The surface covered by this nanobody, on a DUF937 domain-containing protein from Paraburkholderia, consisted of two polar loops and the helices beside them. The loops offered exposed backbone and acidic side chains, while a helix near the C-terminus offered a hydrophobic face.

Target sequence: MSLLDTIGSLMGKSPEGGGQQALVAAALEFVNNQPGGLNGLIERFREKGLGDIVSSWVSNGENQPIAAEALQGVLGSETVTNLAAKAGVQPDQVSGLLSQILPHVVNAATPDGEVPAEGKLNATTVLGALGGLTALFGKGTA

Starting nanobody sequence: QVQLVESGGGLVQAGGSLRLSCAASGSIALYKSLGWYRQAPGKQRELVAAITRLGKLNYADSVKGRFTLSRDNAKNTVYLQMNSLKPEDTAVYYCNVKVFSLYWGQGTQVTVSS

The predicted pose of the binder on its target:
Amino acid sequence: MSLLDTIGSLMGKSPEGGGQQALVAAALEFVNNQPGGLNGLIERFREKGLGDIVSSWVSNGENQPIAAEALQGVLGSETVTNLAAKAGVQPDQVSGLLSQILPHVVNAATPDGEVPAEGKLNATTVLGALGGLTALFGKGTA
Amino acid sequence: QVQLVESGGGLVQAGGSLRLSCAASGSIALYKSLGWYRQAPGKQRELVAAITRLGKLNYADSVKGRFTLSRDNAKNTVYLQMNSLKPEDTAVYYCNVKVFSLYWGQGTQVTVSS
Repeated sequence: MSLLDTIGSLMGKSPEGGGQQALVAAALEFVNNQPGGLNGLIERFREKGLGDIVSSWVSNGENQPIAAEALQGVLGSETVTNLAAKAGVQPDQVSGLLSQILPHVVNAATPDGEVPAEGKLNATTVLGALGGLTALFGKGTA
Repeated sequence: QVQLVESGGGLVQAGGSLRLSCAASGSIALYKSLGWYRQAPGKQRELVAAITRLGKLNYADSVKGRFTLSRDNAKNTVYLQMNSLKPEDTAVYYCNVKVFSLYWGQGTQVTVSS
């Protein structure tokens, strides 16, 4: 499922019409609250053997996907549940949605192909890029 | 899907100049990275020049001072000005962008005769 399809499917389920944006915002806050920010999250991925996957989202090369179950293993079920609550997303759907959204968030948050200073992600940079990605998908193919 | 159309390649004498253009189907101001790679016969594709979304430029050492990458966000076009061309610059030049995925142009031949 493309990010565009994911955004479209969540818009009708959010109380405010912006459930995917709420999940993105919750994820950004979560990453920024990690010790070392994005750097700390990357280390948690590395501890689970998934460092190459998260590094692919930062770099300017090909991004690798992550399975929802692997993502839940990195974050822990309590974290996933808290993000679902903040975003207004059903708990049984959040790991699947986050596994599609988080790579795009990290990719958009690292506009120079490097982890930002102090590992802090900029919400304006991320949301601007994600909005632009939605427009790009509408022009590419039938 | 991002479509990329290169132009401006051709045959030129050593010491000459060419300007490559790459027109994109989407808004390049939002792309994470855009630029040019090249591949000579029998060699691996290599980075020539790239610019990130926030404007960080990266040039291969072999082209620094001779090639200039620029972009026109209003026209969704990236340019490679190639000056002081050498026979070693002979290659197919590929436009490349990263949004979430990588997208490649079809390539344009640059041939520098001595």

Residues are numbered sequentially along each chain, not by an antibody scheme. At the start, the binder's CDR3 lay along the target's S59–N63 loop, CDR2 met its T110–E114 loop, and K32 of CDR1 reached between them. A script chose the replacements, and each candidate was compared with the reference, the best design up to that point. All structures and effects described here came from computation, and none was measured experimentally.

Y31K/S33D/R53Q ranked far lower than the starting design, and its position on the target became uncertain. In the reference, Y31 had no lasting contact, S33 rested against target N60, and R53 lay on target P111 and A129 while hydrogen-bonding to the T125 backbone. Adding an aspartate and removing an arginine near acidic loops may have been unfavorable, though the replacements were not separated.

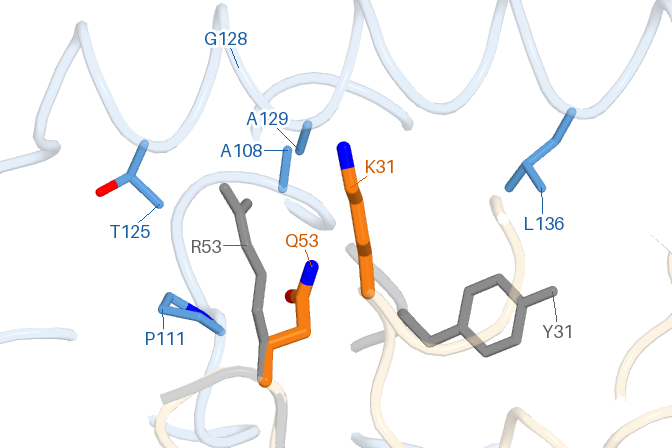
R53Q and Y31K laid onto the earlier pose near target P111, T125, A129 and L136, with old side chains gray, new ones orange and target residues blue. In every panel, a dashed line is a polar contact in that particular model; the text follows the consensus of the predictions, so the two can differ.

For K98H/V99F, both in CDR3, the predicted effect was negative. K98 had hydrogen-bonded to target N63 and the backbone of S59 and G61, while V99 had touched target L133 and L136. No reliable arrangement emerged for the candidate. Histidine lacks lysine's reach and is mostly uncharged, and phenylalanine may have been too bulky beside the helix.

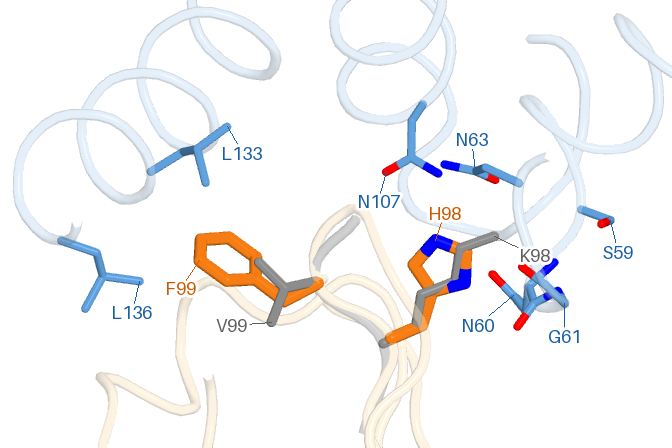
K98H and V99F with the target's S59–N63 loop, L133 and L136.

G26F/S27D/V99I underperformed badly in silico and could not be placed with confidence. Neither G26 nor S27, in CDR1, had touched the target consistently. Isoleucine adds only one carbon to valine, so either space near target L133 and L136 was tight or the CDR1 replacements acted indirectly; the contacts did not settle the matter.

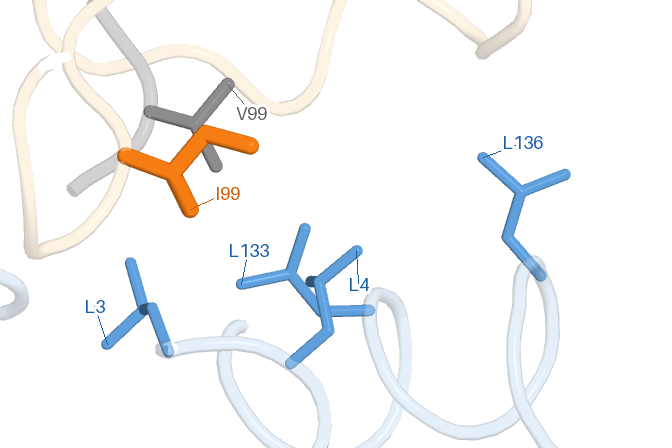
V99I with target L3, L4, L133 and L136.

G26M/F100L was expected to reduce affinity sharply. The ring of F100, in CDR3, had nestled among target N63, P103, H104 and N107, whereas the candidate found no dependable placement. Leucine keeps the hydrophobicity but loses the broad, flat face, which may have mattered, as may the loss of glycine at binder position 26.

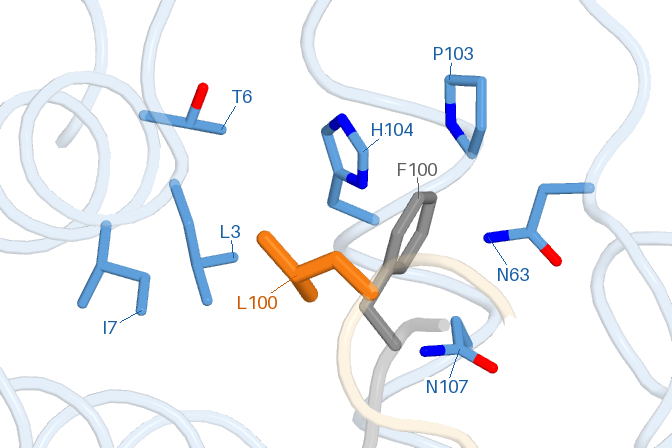
F100L with target N63, P103, H104 and N107.

G26A/S33D had a strongly negative predicted effect, leaving the complex poorly defined. Aspartate again replaced the small, neutral serine beside target N60, where burying a charge could be costly. Alanine at position 26 was not necessarily harmless either, since glycine permits backbone shapes that other residues resist.

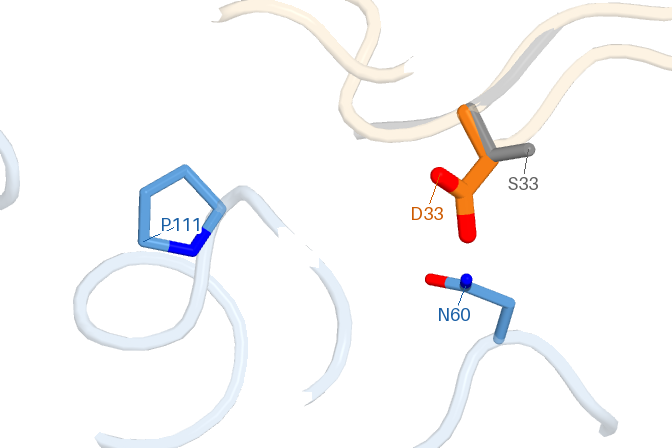
S33D laid onto the earlier pose, with target N60 and P111.

With Y31F/K98E, the candidate ranked far lower and had no trustworthy binding geometry. Y31F removed only a hydroxyl from a residue without a regular partner. K98E reversed a charge and put a hydrogen-bond acceptor where lysine had donated to the target's backbone, near acidic target E62, making it the likelier cause.

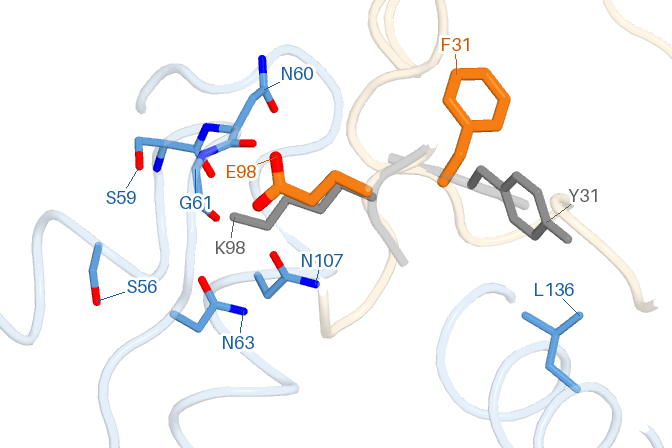
K98E and Y31F laid onto the earlier pose, with target S59, G61, N63 and L136.

L30T/R53Y underperformed in silico, and its contacts could not be assigned reliably. L30, in CDR1, had covered target G132, and threonine is shorter and more polar. In CDR2, tyrosine may have failed to reproduce arginine's flexible reach past target P111 and A129 to the T125 backbone.

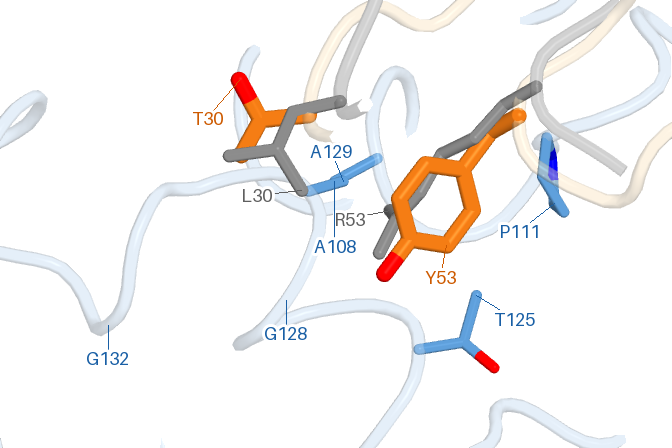
R53Y and L30T with target P111, T125, A129 and G132.

The predicted effect of T52K/F100V/L102R was strongly negative. T52 had hydrogen-bonded to target D112, F100 had sat by target H104, and L102 had lain across target G61 and E62. Although both new positive charges were introduced near acidic residues, no convincing complex formed in the model. Charge matching apparently could not offset the changes in shape, including the lost ring.

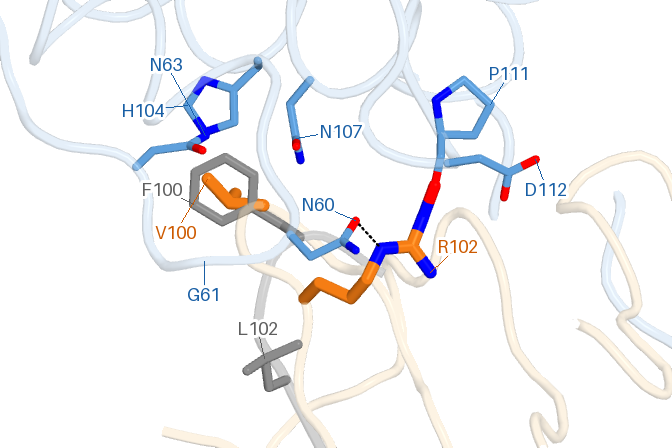
F100V and L102R with target G61, N63, H104 and N107.

G26Y/S27T/L102Q ranked much lower, with its orientation unresolved. Only L102 had been in steady contact, and polar glutamine may have covered target G61 and E62 less well. This was also another steep loss involving G26, which suggested a role for that glycine in shaping CDR1.

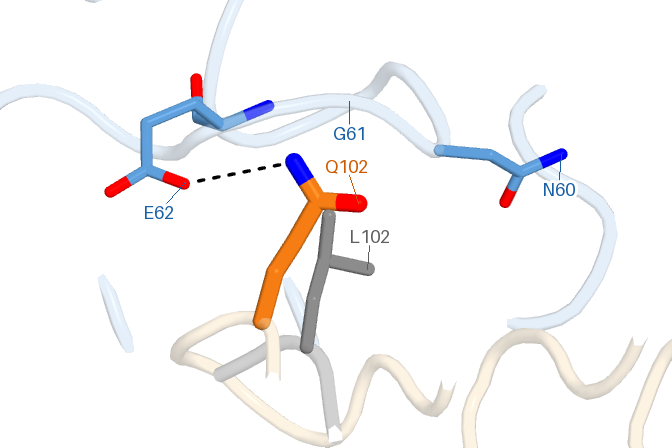
L102Q with target N60, G61 and E62.

K32R/S101G/L102Y outperformed the starting design in silico and became the reference. K32 had hydrogen-bonded to target W57, V58, N107 and T110. Arginine kept the backbone bonds to V58 and T110 and added a bond to target N60, suggesting that its broad guanidinium group suited the gap between the loops. Y102 covered target G61 and E62 as leucine had, and position 101 still had no steady partner. Elsewhere, binder V2 gained contact with target F137, T52 traded its bond to target D112 for the P111 backbone, and R53 lost its bond to target T125. No single replacement could be credited.

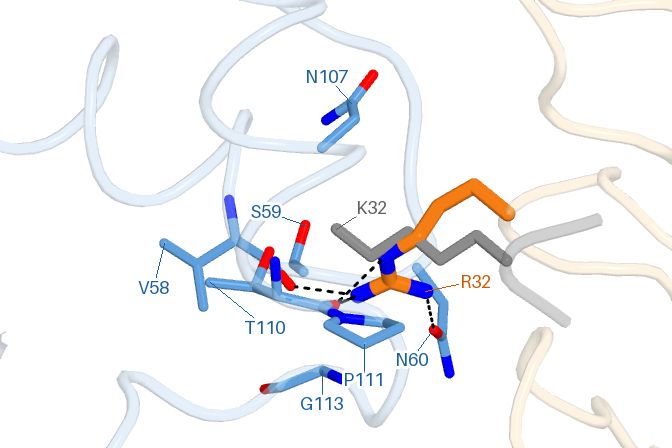
K32R with target V58, N60, N107 and T110.

S27L/Y102M was expected to reduce affinity greatly, and the candidate could not be positioned reliably. In the new reference, S27 touched target L136 and Y102 lay over target G61 and E62. Leucine would seem a natural partner for L136, but its bulk, or the exchange of a flat ring for flexible methionine, may have outweighed any benefit.

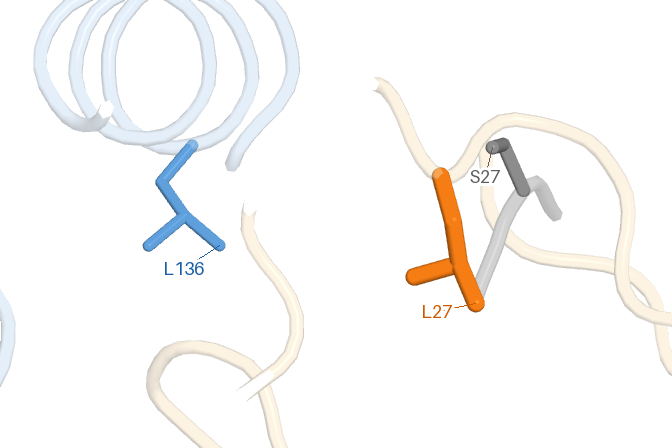
S27L with target L136.

L30F/K98Y/Y102L ranked lower, and the nanobody was modelled in a different pose. F30 lost leucine's contacts with target G132 and L133. Y98 left the target's S56–N63 stretch to hydrogen-bond with E29 and touch K86, while binder L102 moved to target N82, A85 and K86. Losing lysine's backbone bonds plausibly released CDR3 from its site, and the new contacts did not compensate.

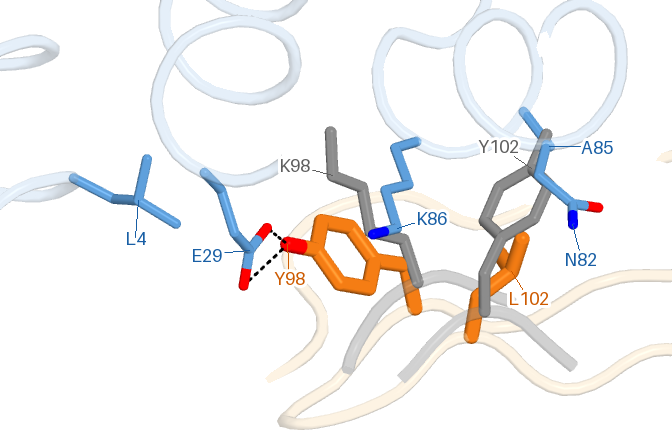
K98Y and Y102L, with the old binder laid onto the new pose, near target E29, N82, A85 and K86.

S33A/N58Y was expected to enhance affinity, and both replacements were carried forward. N58, in CDR2, had only grazed target N60; tyrosine rested against it and hydrogen-bonded to the target's D112 backbone, linking both loops. A33 stayed against target N60 but gave up the backbone bond that serine made in the reference, and binder T52 regained its bond to target D112. The tyrosine bridge was a plausible source of the gain, though it was not tested alone.

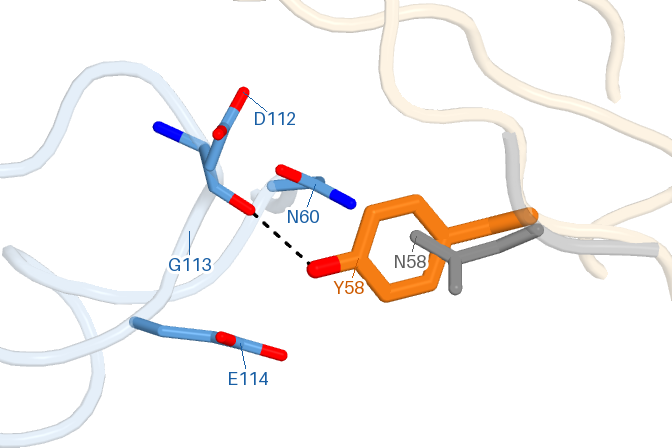
N58Y with target N60, D112, G113 and E114.

For S27N/V99A the predicted effect was positive, making this candidate the reference. Neither position changed partners: 27 stayed on target L136, and 99 on target F137, where valine had by then come to lie. Instead, binder Y31 gained contact with target L133 and L136, and L30 shifted from target L133 to L136. A smaller residue at 99 may have let CDR1 settle onto the helix, consistent with the losses when candidates carried phenylalanine or isoleucine there.

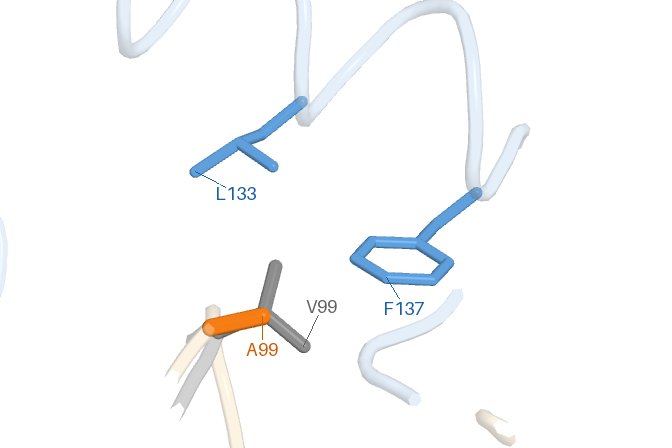
V99A with target L133 and F137.

L30Y/R32K underperformed the reference in silico. Y30 added target L133 to leucine's contacts, but binder Y31 lost target L136 and R53 lost target A129. Lysine still bonded to target V58 and T110 and gained the N107 backbone, yet lacked arginine's bond to target N60 and contact with P111. Either weaker bridging of the loops or crowding by the new ring could have been responsible.

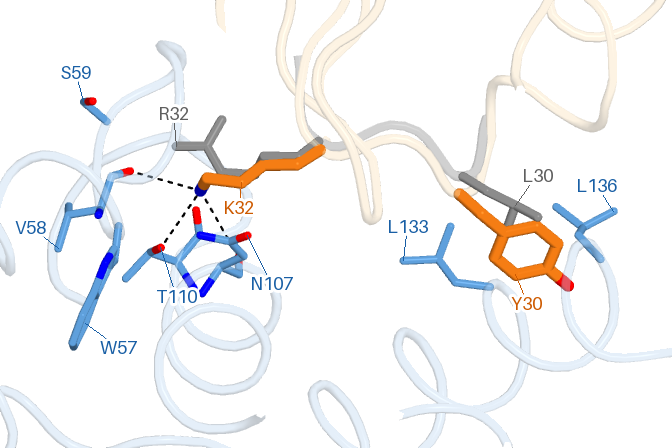
R32K and L30Y with target V58, N107, T110, L133 and L136.

R53K/Y58F/Y103E ranked far lower. K53 kept the backbone-to-backbone bond with target P111 but leaned on that proline instead of target A129. F58 still touched target N60 but, lacking the hydroxyl, lost the bond to the D112 backbone. Binder position 103 had no stable contact before or after. These modest changes did not fully explain so large a drop; glutamate may also have disturbed CDR3 or been repelled by the acidic target.

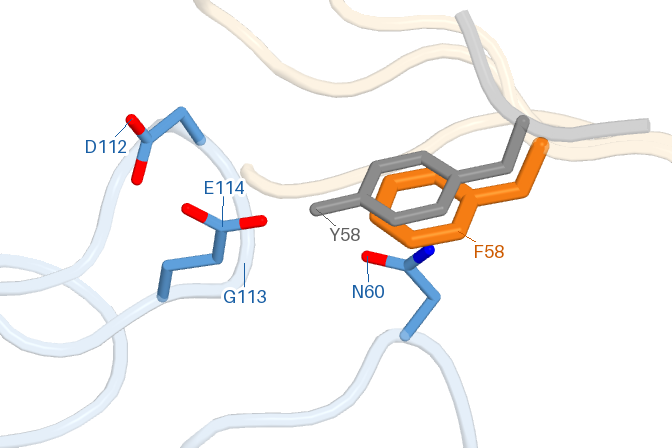
Y58F with target N60, D112, G113 and E114.

R32K/Y58T/Y102G had a strongly negative predicted effect and yielded no well-defined complex. R32 and Y58 had each linked target N60 to the opposite loop, and Y102 had covered target G61 and E62. Shortening all three side chains probably removed too much support at once.

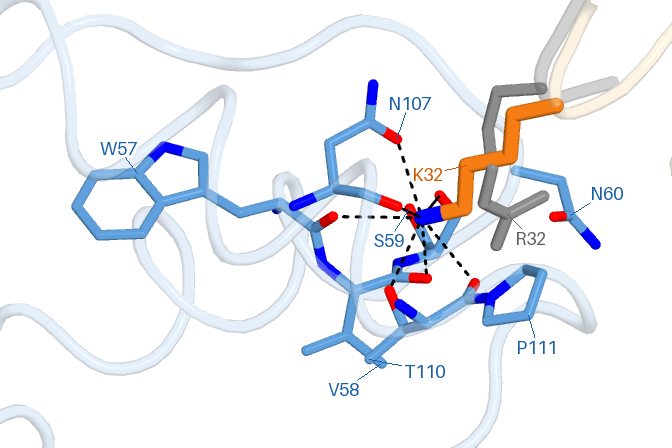
R32K with target V58, N60, N107, T110 and P111.

The best design overall was the reference established by S27N/V99A. It carried S27N/K32R/S33A/N58Y/V99A/S101G/L102Y, ranked far higher than the start, and had a confidently predicted interface.

Final nanobody sequence: QVQLVESGGGLVQAGGSLRLSCAASGNIALYRALGWYRQAPGKQRELVAAITRLGKLYYADSVKGRFTLSRDNAKNTVYLQMNSLKPEDTAVYYCNVKAFGYYWGQGTQVTVSS

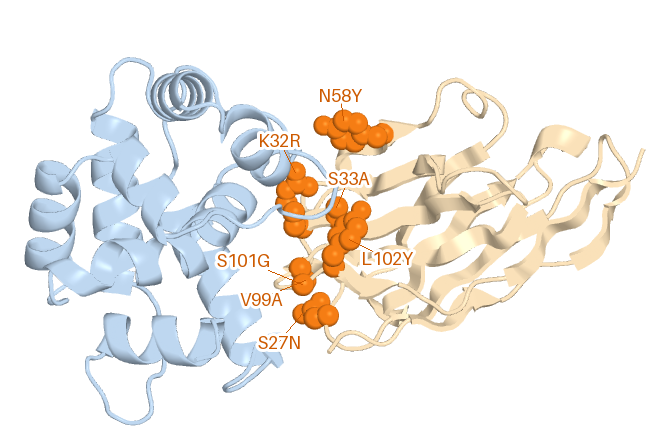
The whole final complex, with the target pale blue, the binder pale orange and side chains that differ from the start as orange spheres.

The predictions favored a binder that offered hydrogen-bond donors to the target's loops and closely fitted hydrophobic groups to its helix. On the loops, this meant lysine at 98 for the target's S56, S59 and G61 backbone, with arginine at 32 and tyrosine at 58 bridging from target N60 to the opposite loop. A small, neutral residue suited position 33, and tyrosine at 102 covered target G61 and E62. Binder T52, R53 and L54 gathered around target P111 and D112, while K56 formed a salt bridge with target E114. On the helical side, the favored combination was leucine at 30, aromatic rings at 31 and 100, and a small residue at 99, together covering target G132, L133, L136 and F137.

The predictions disfavored acidic residues at binder positions 33 and 98, extra bulk at 30 or 99, loss of the ring at 100 or 102, loss of the tyrosine at 58, and every tested replacement of G26, R53 or K98. Because replacements always came in groups, each of these preferences remained an inference about predicted binding.